Substitutions in a minibinder against homoserine dehydrogenase

The surface covered by the binder on homoserine dehydrogenase from Nocardiaceae was largely helical, a patch of leucine, isoleucine and phenylalanine side chains bordered by polar and charged groups.

Target sequence: MEQSFRSPSLHASRFVILVAQFVDRRISADHFSAQFRELERSDSGYLDREISGIVRKLSVDVGAYRGDVNLLGVDYIDAEQLWRASGEAFRDLLTLQSQLLGREAG

Starting minibinder, 88 residues: PSELDRRLEALRLEALDRLSDAFRRMPERDARIARLLIGKLVIEAKADLVAEGTPIDDAVADVRIVLRPAVKAVIEEVERAERRRRGQ

Folding the sequences together gives this model.
Amino acid sequence: MEQSFRSPSLHASRFVILVAQFVDRRISADHFSAQFRELERSDSGYLDREISGIVRKLSVDVGAYRGDVNLLGVDYIDAEQLWRASGEAFRDLLTLQSQLLGREAG
Amino acid sequence: PSELDRRLEALRLEALDRLSDAFRRMPERDARIARLLIGKLVIEAKADLVAEGTPIDDAVADVRIVLRPAVKAVIEEVERAERRRRGQ
């Protein structure tokens, strides 16, 4: 399973860019959620395991997101809650990279 | 170096400049790792954007978009660590 047509980091960069766009308020929650699902659909398992865990956790929130909600009795989240979850995911991605750099740098 | 390399180097230096105060407020090892993080984000984003054939102007914009929240995240972590040291 270590053989890959593409480098594992290629798909991670697209997720990082998309999450950064949303965290920086450059795109709407509707746009973010649609693009996130498209990236997930196009991902054929190239993501590094640790990065995949962060993306999968955020995927739960994307799946719970509803843009036009007047919700009663359901576990949906609004755009601001999705934004906060995406901020956490972005911070988690940075923390993971910092931990890897700390191991390499000694 | 290519035109893309020069423009991305300018973005990296801008981000590091914005973090200069934060770097003085953290342990030296952590500041070194944060500088490496900024560089790594640029290198990895460049690699993917080039591989996908992204036009130069769009690639520069995408890297800038990644760096902005990364800079904010580093600053916020320094402030959080200072609050914890003060027992707040």
């Amino acid at each position: 399973m270590e053989q890959s047509f593409r480098s594992p980091s290629l798909h991670a960069s697209r997720f990082v860019i998309l999450v950064a766009q949303f965290v920086d308020r450059r795109i709407s929650a509707d746009h973010f959620s649609a693009q996130f699902r498209e990236l997930e659909r196009s991902d054929s398992g190239y993501l590094d395991r640790e990065i995949s865990g962060i993306v999968r956790k955020l995927s739960v929130d994307v799946g719970a997101y509803r843009g036009d909600v007047n919700l009663l009795g359901v576990d949906y989240i609004d755009a601001e809650q999705l934004w906060r979850a995406s901020g956490e995911a972005f911070r988690d991605l940075l923390t993971l990279q910092s931990q890897l750099l700390g191991r390499e740098a000694g | 170096p290519s035109e893309l390399d020069r423009r991305l180097e300018a973005l990296r230096l801008e981000a590091l400049d914005r973090l200069s105060d934060a770097f003085r407020r953290m342990p030296e090892r952590d500041a070194r790792i944060a500088r490496l993080l900024i560089g790594k984000l640029v290198i990895e984003a460049k690699a993917d954007l080039v591989a996908e054939g992204t036009p130069i102007d769009d690639a520069v914009a995408d890297v800038r978009i990644v760096l902005r929240p990364a800079v904010k995240a580093v600053i916020e972590e320094v402030e959080r660590a200072e609050r914890r040291r003060r027992g707040q």

Binder helix 2 ran from target G102, L101 and L94 to target I17, R14 and S13, while binder helix 3 covered target A20, Q21, D24 and F90. All structures and binding changes here came from computational prediction, with nothing measured at the bench. Each variant was made from, and compared with, the incumbent, meaning the best design up to that point.

Variant 1. E44Y in helix 2 with V66Y in helix 3 likely disfavored complex formation strongly. In the incumbent, the backbone of binder E44 hydrogen-bonded to target S13, and binder V66 rested on target V16 and I17. The variant could not be placed reliably on the target. Two large rings may have crowded the interface, but neither could be blamed individually.

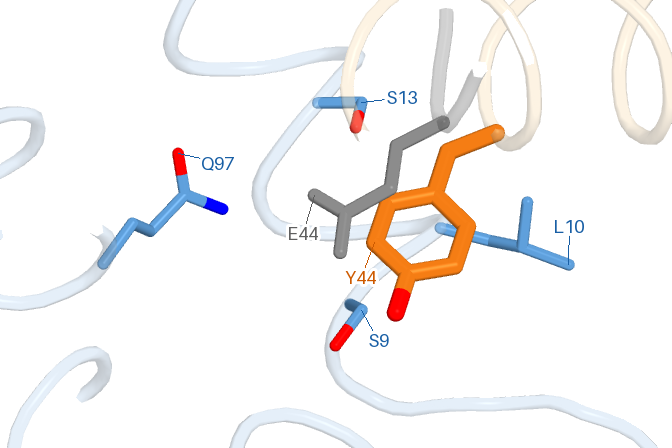
E44Y near target L10, S13 and Q97, with the old side chain gray, the new one orange and target residues blue. In every panel, a dashed line is a polar contact in that particular model; the text follows the consensus of the predictions, so the two can differ.

Variant 2. For I65S in helix 3, the predicted effect on binding was favorable. Isoleucine had lain against target A20 and Q21, whereas serine met target R26, and binder D62 gained a hydrogen bond to target Q21. A small polar side chain probably suited this polar border better. The variant became the incumbent.

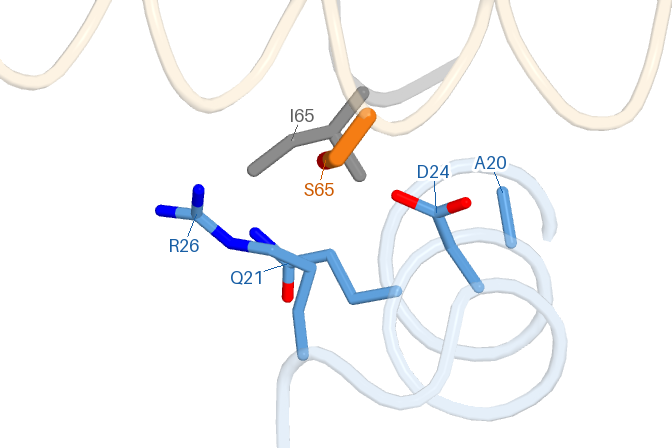
I65S with target A20, Q21, D24 and R26.

Variant 3. After I33N in helix 2, the modelled interface was plausibly less stable. Isoleucine had fitted against target S98 and G102, which asparagine only grazed, and binder K40 lost its hydrogen bond to target Q97. Glycine leaves a shallow spot on a helix, which a branched hydrocarbon may have covered better than an amide.

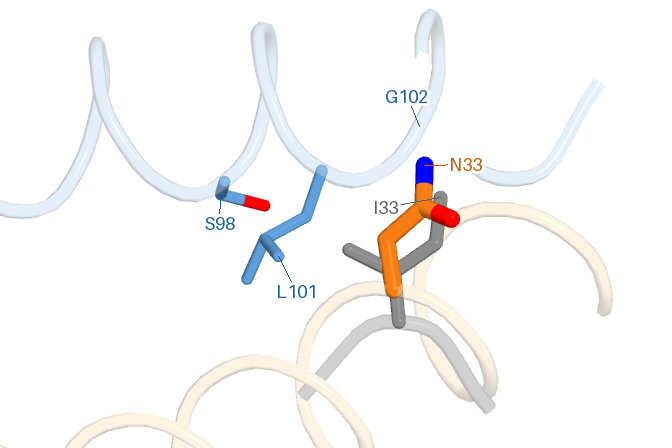
I33N beside target S98, L101 and G102.

Variant 4. Following R29E and I33L, both in helix 2, the complex showed severely impaired predicted binding. Binder R29 had hydrogen-bonded to the backbone of target G102, beside the patch covered by binder I33. No dependable arrangement emerged for the variant. Glutamate cannot donate a hydrogen bond as arginine does, and leucine branches differently from isoleucine, so either could have contributed.

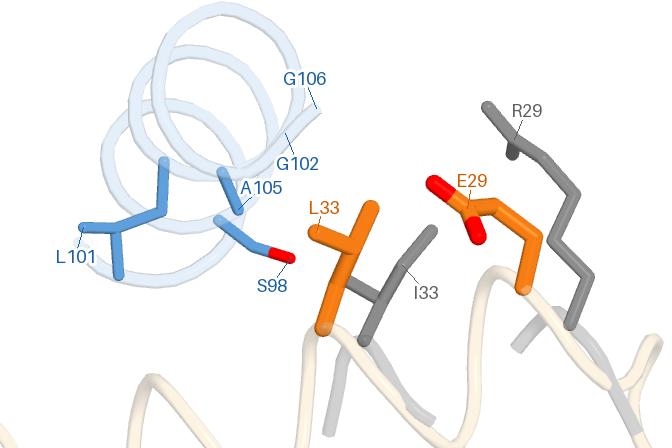
R29E and I33L near target S98, L101 and G102.

Variant 5. With A73V present in helix 3, the binder's hold was expected to tighten greatly. Alanine had scarcely reached target L94, while valine packed against both F90 and L94 of the target. Its two extra methyl groups probably filled vacant space over this hydrophobic patch. A73V was carried forward alongside I65S.

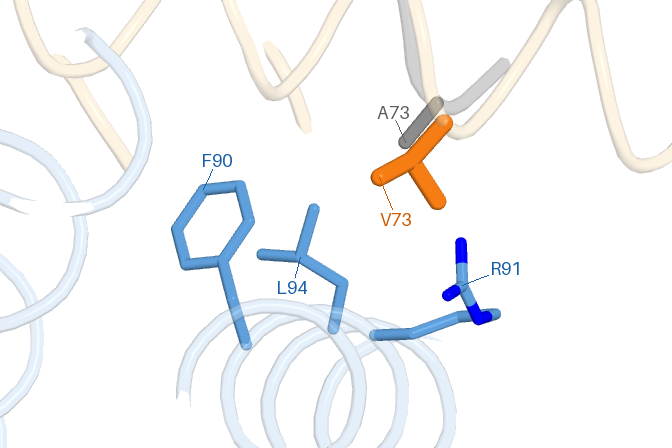
A73V with target F90, R91 and L94.

Variant 6. Once I43M was introduced in helix 2, the design was predicted to bind neither more tightly nor more weakly. Neither side chain made lasting contact with the target, which probably explained the tolerance, although some packing shifted elsewhere. The incumbent stayed.

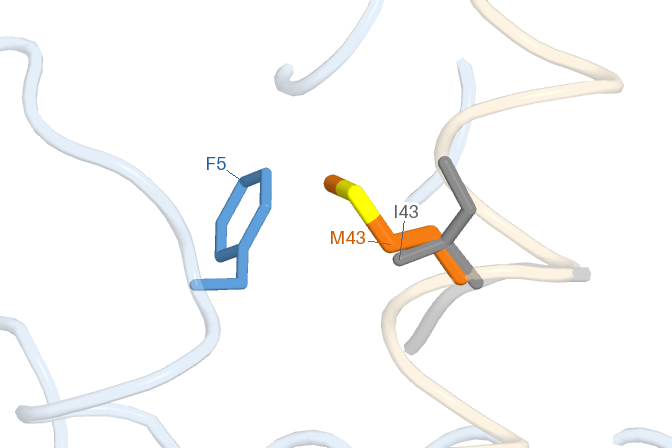
I43M shown with target F5.

Variant 7. S65Y in helix 3 likely disfavored complex formation. Serine touched target D24 in the current incumbent, whereas tyrosine leaned on target R26. Since both isoleucine and tyrosine fared worse than serine, small size seemed important here, and a hydroxyl alone appeared insufficient. Serine was retained.

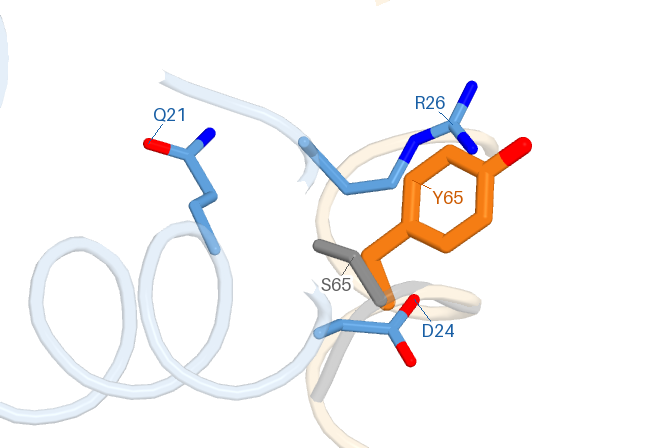
S65Y beside target Q21, D24 and R26.

Variant 8. The computed call on I33W in helix 2 was strongly unfavorable. Tryptophan kept contact with target S98 and added a hydrogen bond to it, but no longer covered target G102, to which binder R29 also lost its hydrogen bond. The bulky ring may have wedged the helices apart, at a cost the new bond could not repay.

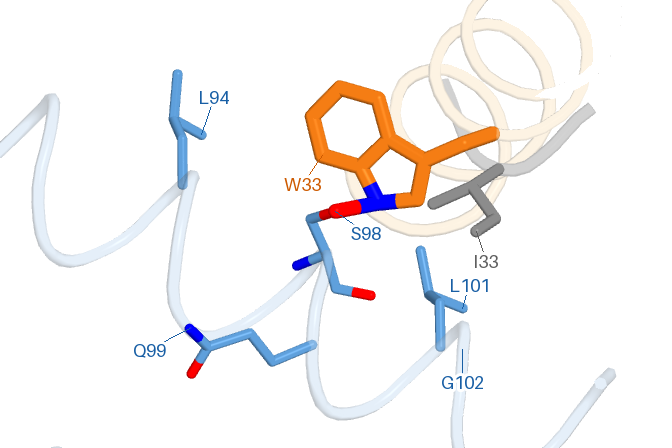
I33W among target S98, L101 and G102.

Variant 9. After L41F in helix 2 and D62S in helix 3, the modelled interface was plausibly much less stable. Phenylalanine kept leucine's contact with target L94 and reached target V16, but binder L37 lost its own contact with that leucine. Serine, like aspartate, hydrogen-bonded to target Q21. Crowding by the ring and loss of a negative charge were both possible causes.

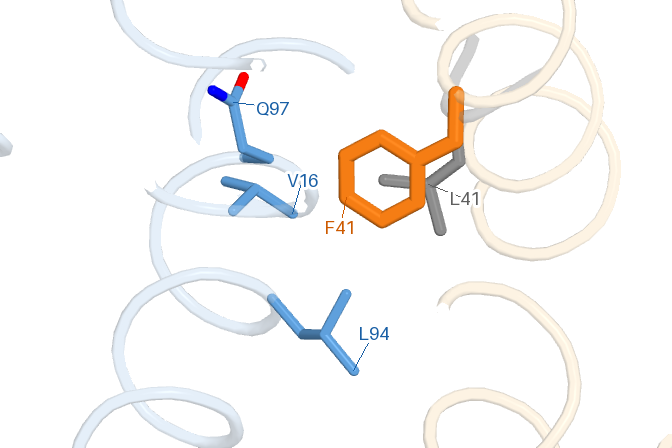
L41F with target V16, L94 and Q97.

Variant 10. Following D62L and R68G in helix 3, predicted binding was greatly impaired. Leucine traded a hydrogen bond to target Q21 for packing against target I17, and glycine gave up arginine's salt bridge with target D24. Glycine also tends to destabilize helices. The lost polar links probably mattered, though the two substitutions could not be separated.

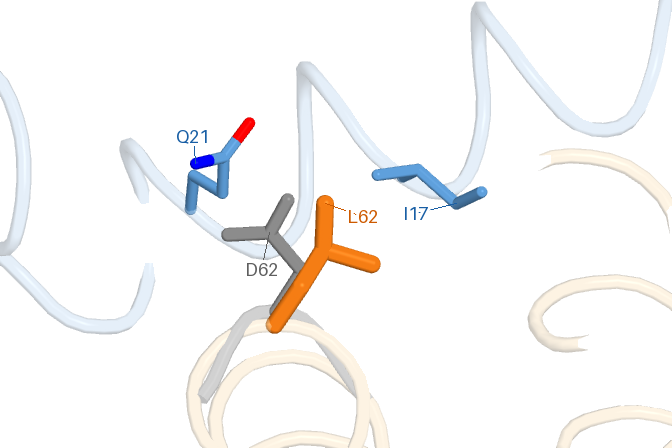
D62L beside target I17 and Q21.

Variant 11. Provided L36A and D48A were both present in helix 2, the binder's hold was expected to tighten. Binder position 36 still touched target L101. Aspartate had pressed against target R14 and I17, which alanine merely brushed, while binder L49 gained packing with target I17 and binder E52 with target R14. Trimming may have let these neighbors settle, but the credit belonged to the pair. Both entered the incumbent.

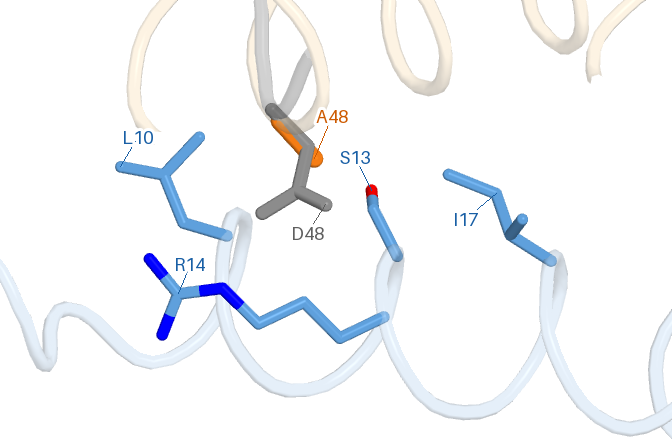
D48A with target L10, S13, R14 and I17.

Variant 12. Once A61Q was introduced in helix 3, the binder was modelled as neither tighter nor weaker. Alanine already hydrogen-bonded to target R26 through its backbone, so glutamine's bond to the same residue apparently added little. Alanine was kept.

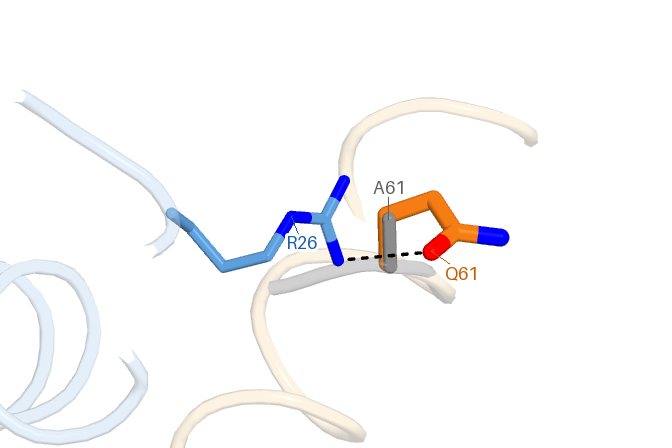
A61Q next to target R26.

Variant 13. L41R in helix 2 was predicted to disfavor complex formation heavily. Leucine had sat against target L94, and with arginine no trustworthy placement of the binder was found. Burying a charge against a hydrophobic surface is costly, which was the probable explanation.

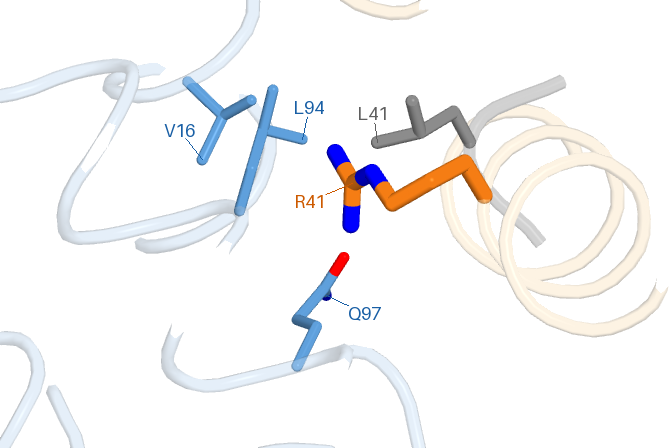
L41R near target V16, L94 and Q97.

Variant 14. When P69F in helix 3 was evaluated, the computed call was neutral. Proline had touched target V23, D24 and F90, while phenylalanine touched target V23, G87 and F90. Binder A70 and V73 lost contact with target F90, perhaps offsetting packing gained elsewhere. The substitution was not adopted.

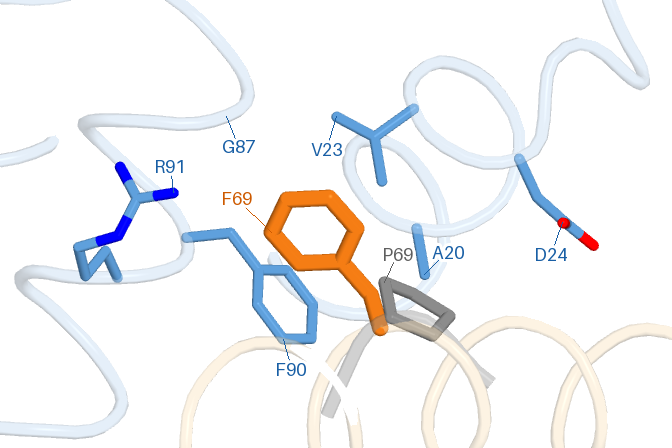
P69F among target V23, D24, G87 and F90.

Variant 15. After P69Y and R80P in helix 3, the modelled interface was plausibly as stable as before. Tyrosine, like phenylalanine, exchanged target D24 for G87. Proline at binder position 80 removed a positive charge near target R91, but can also strain a helix. Whether such effects cancelled was unclear, and the incumbent stood.

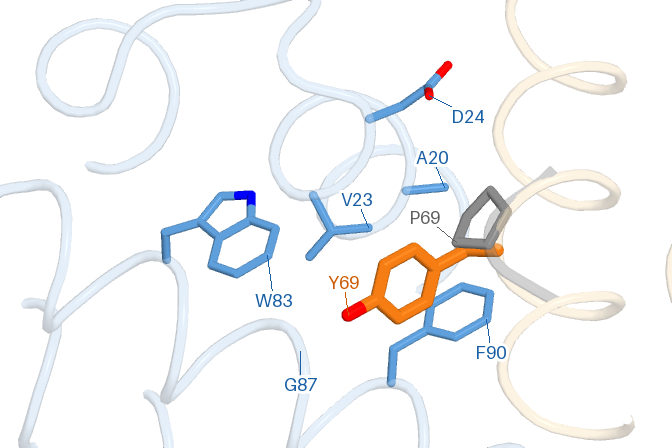
P69Y with target V23, W83, G87 and F90.

Variant 16. Following E77M in helix 3, the complex showed essentially unchanged predicted binding. Glutamate had only skimmed target R91, and methionine did no more with target T95. The position seemed too peripheral to matter much, and glutamate remained.

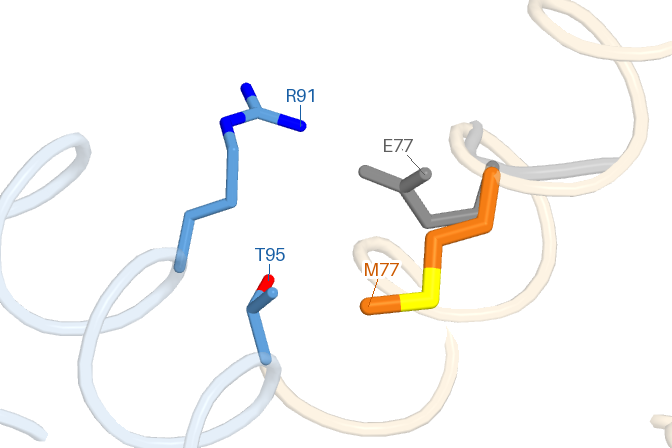
E77M near target R91 and T95.

Variant 17. With A61E present in helix 3, the binder's grip was expected to hold about steady. Alanine's backbone hydrogen bond to target R26 gave way to a glancing contact, with no salt bridge despite the opposite charges. As with glutamine, side-chain identity seemed to count for little, and the incumbent stayed.

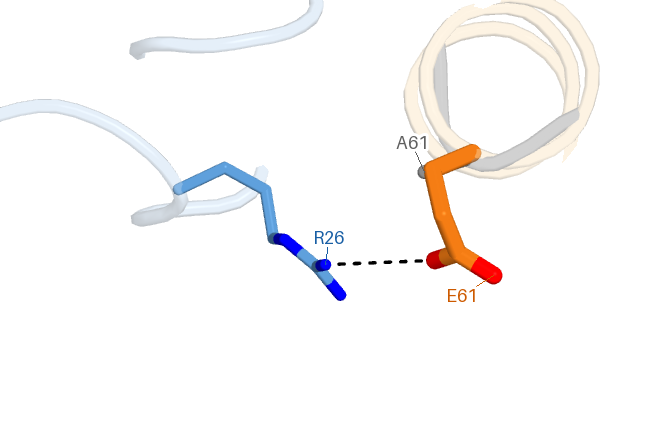
A61E next to target R26.

The best design overall was variant 11, carrying L36A, D48A, I65S and A73V. Its interface was confidently modelled, and its predicted binding was far better than that of the starting design.

Final sequence: PSELDRRLEALRLEALDRLSDAFRRMPERDARIARALIGKLVIEAKAALVAEGTPIDDAVADVRSVLRPAVKVVIEEVERAERRRRGQ

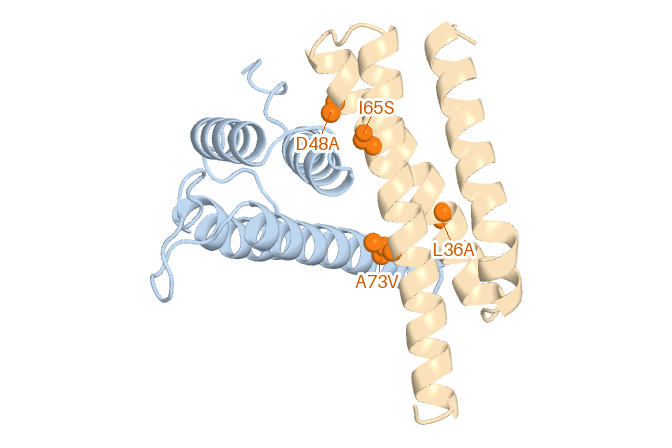
The whole final complex, with the target pale blue, the binder pale orange and side chains that differ from the start as orange spheres.

For this target, the predictions favored a center of moderately sized aliphatic side chains: binder I33 over target S98 and G102, binder L37 and L41 against target L94, binder V73 on target F90 and L94, and binder L49 and V66 on target I17. They also favored a small serine at binder position 65 and, tested only together, alanines at 36 and 48.

Around that center, the preferred model linked binder R29 to the backbone of target G102, binder K40 to target Q97, binder E52 to target R14, binder D62 to target Q21 and R26, and binder R68 to target D24. Binder positions 43, 61, 69 and 77 tolerated the substitutions tried, without clear benefit. The predictions argued against asparagine or tryptophan at binder position 33, arginine at 41 and bulk at 65, and against removing the polar side chains at 62 and 68 together.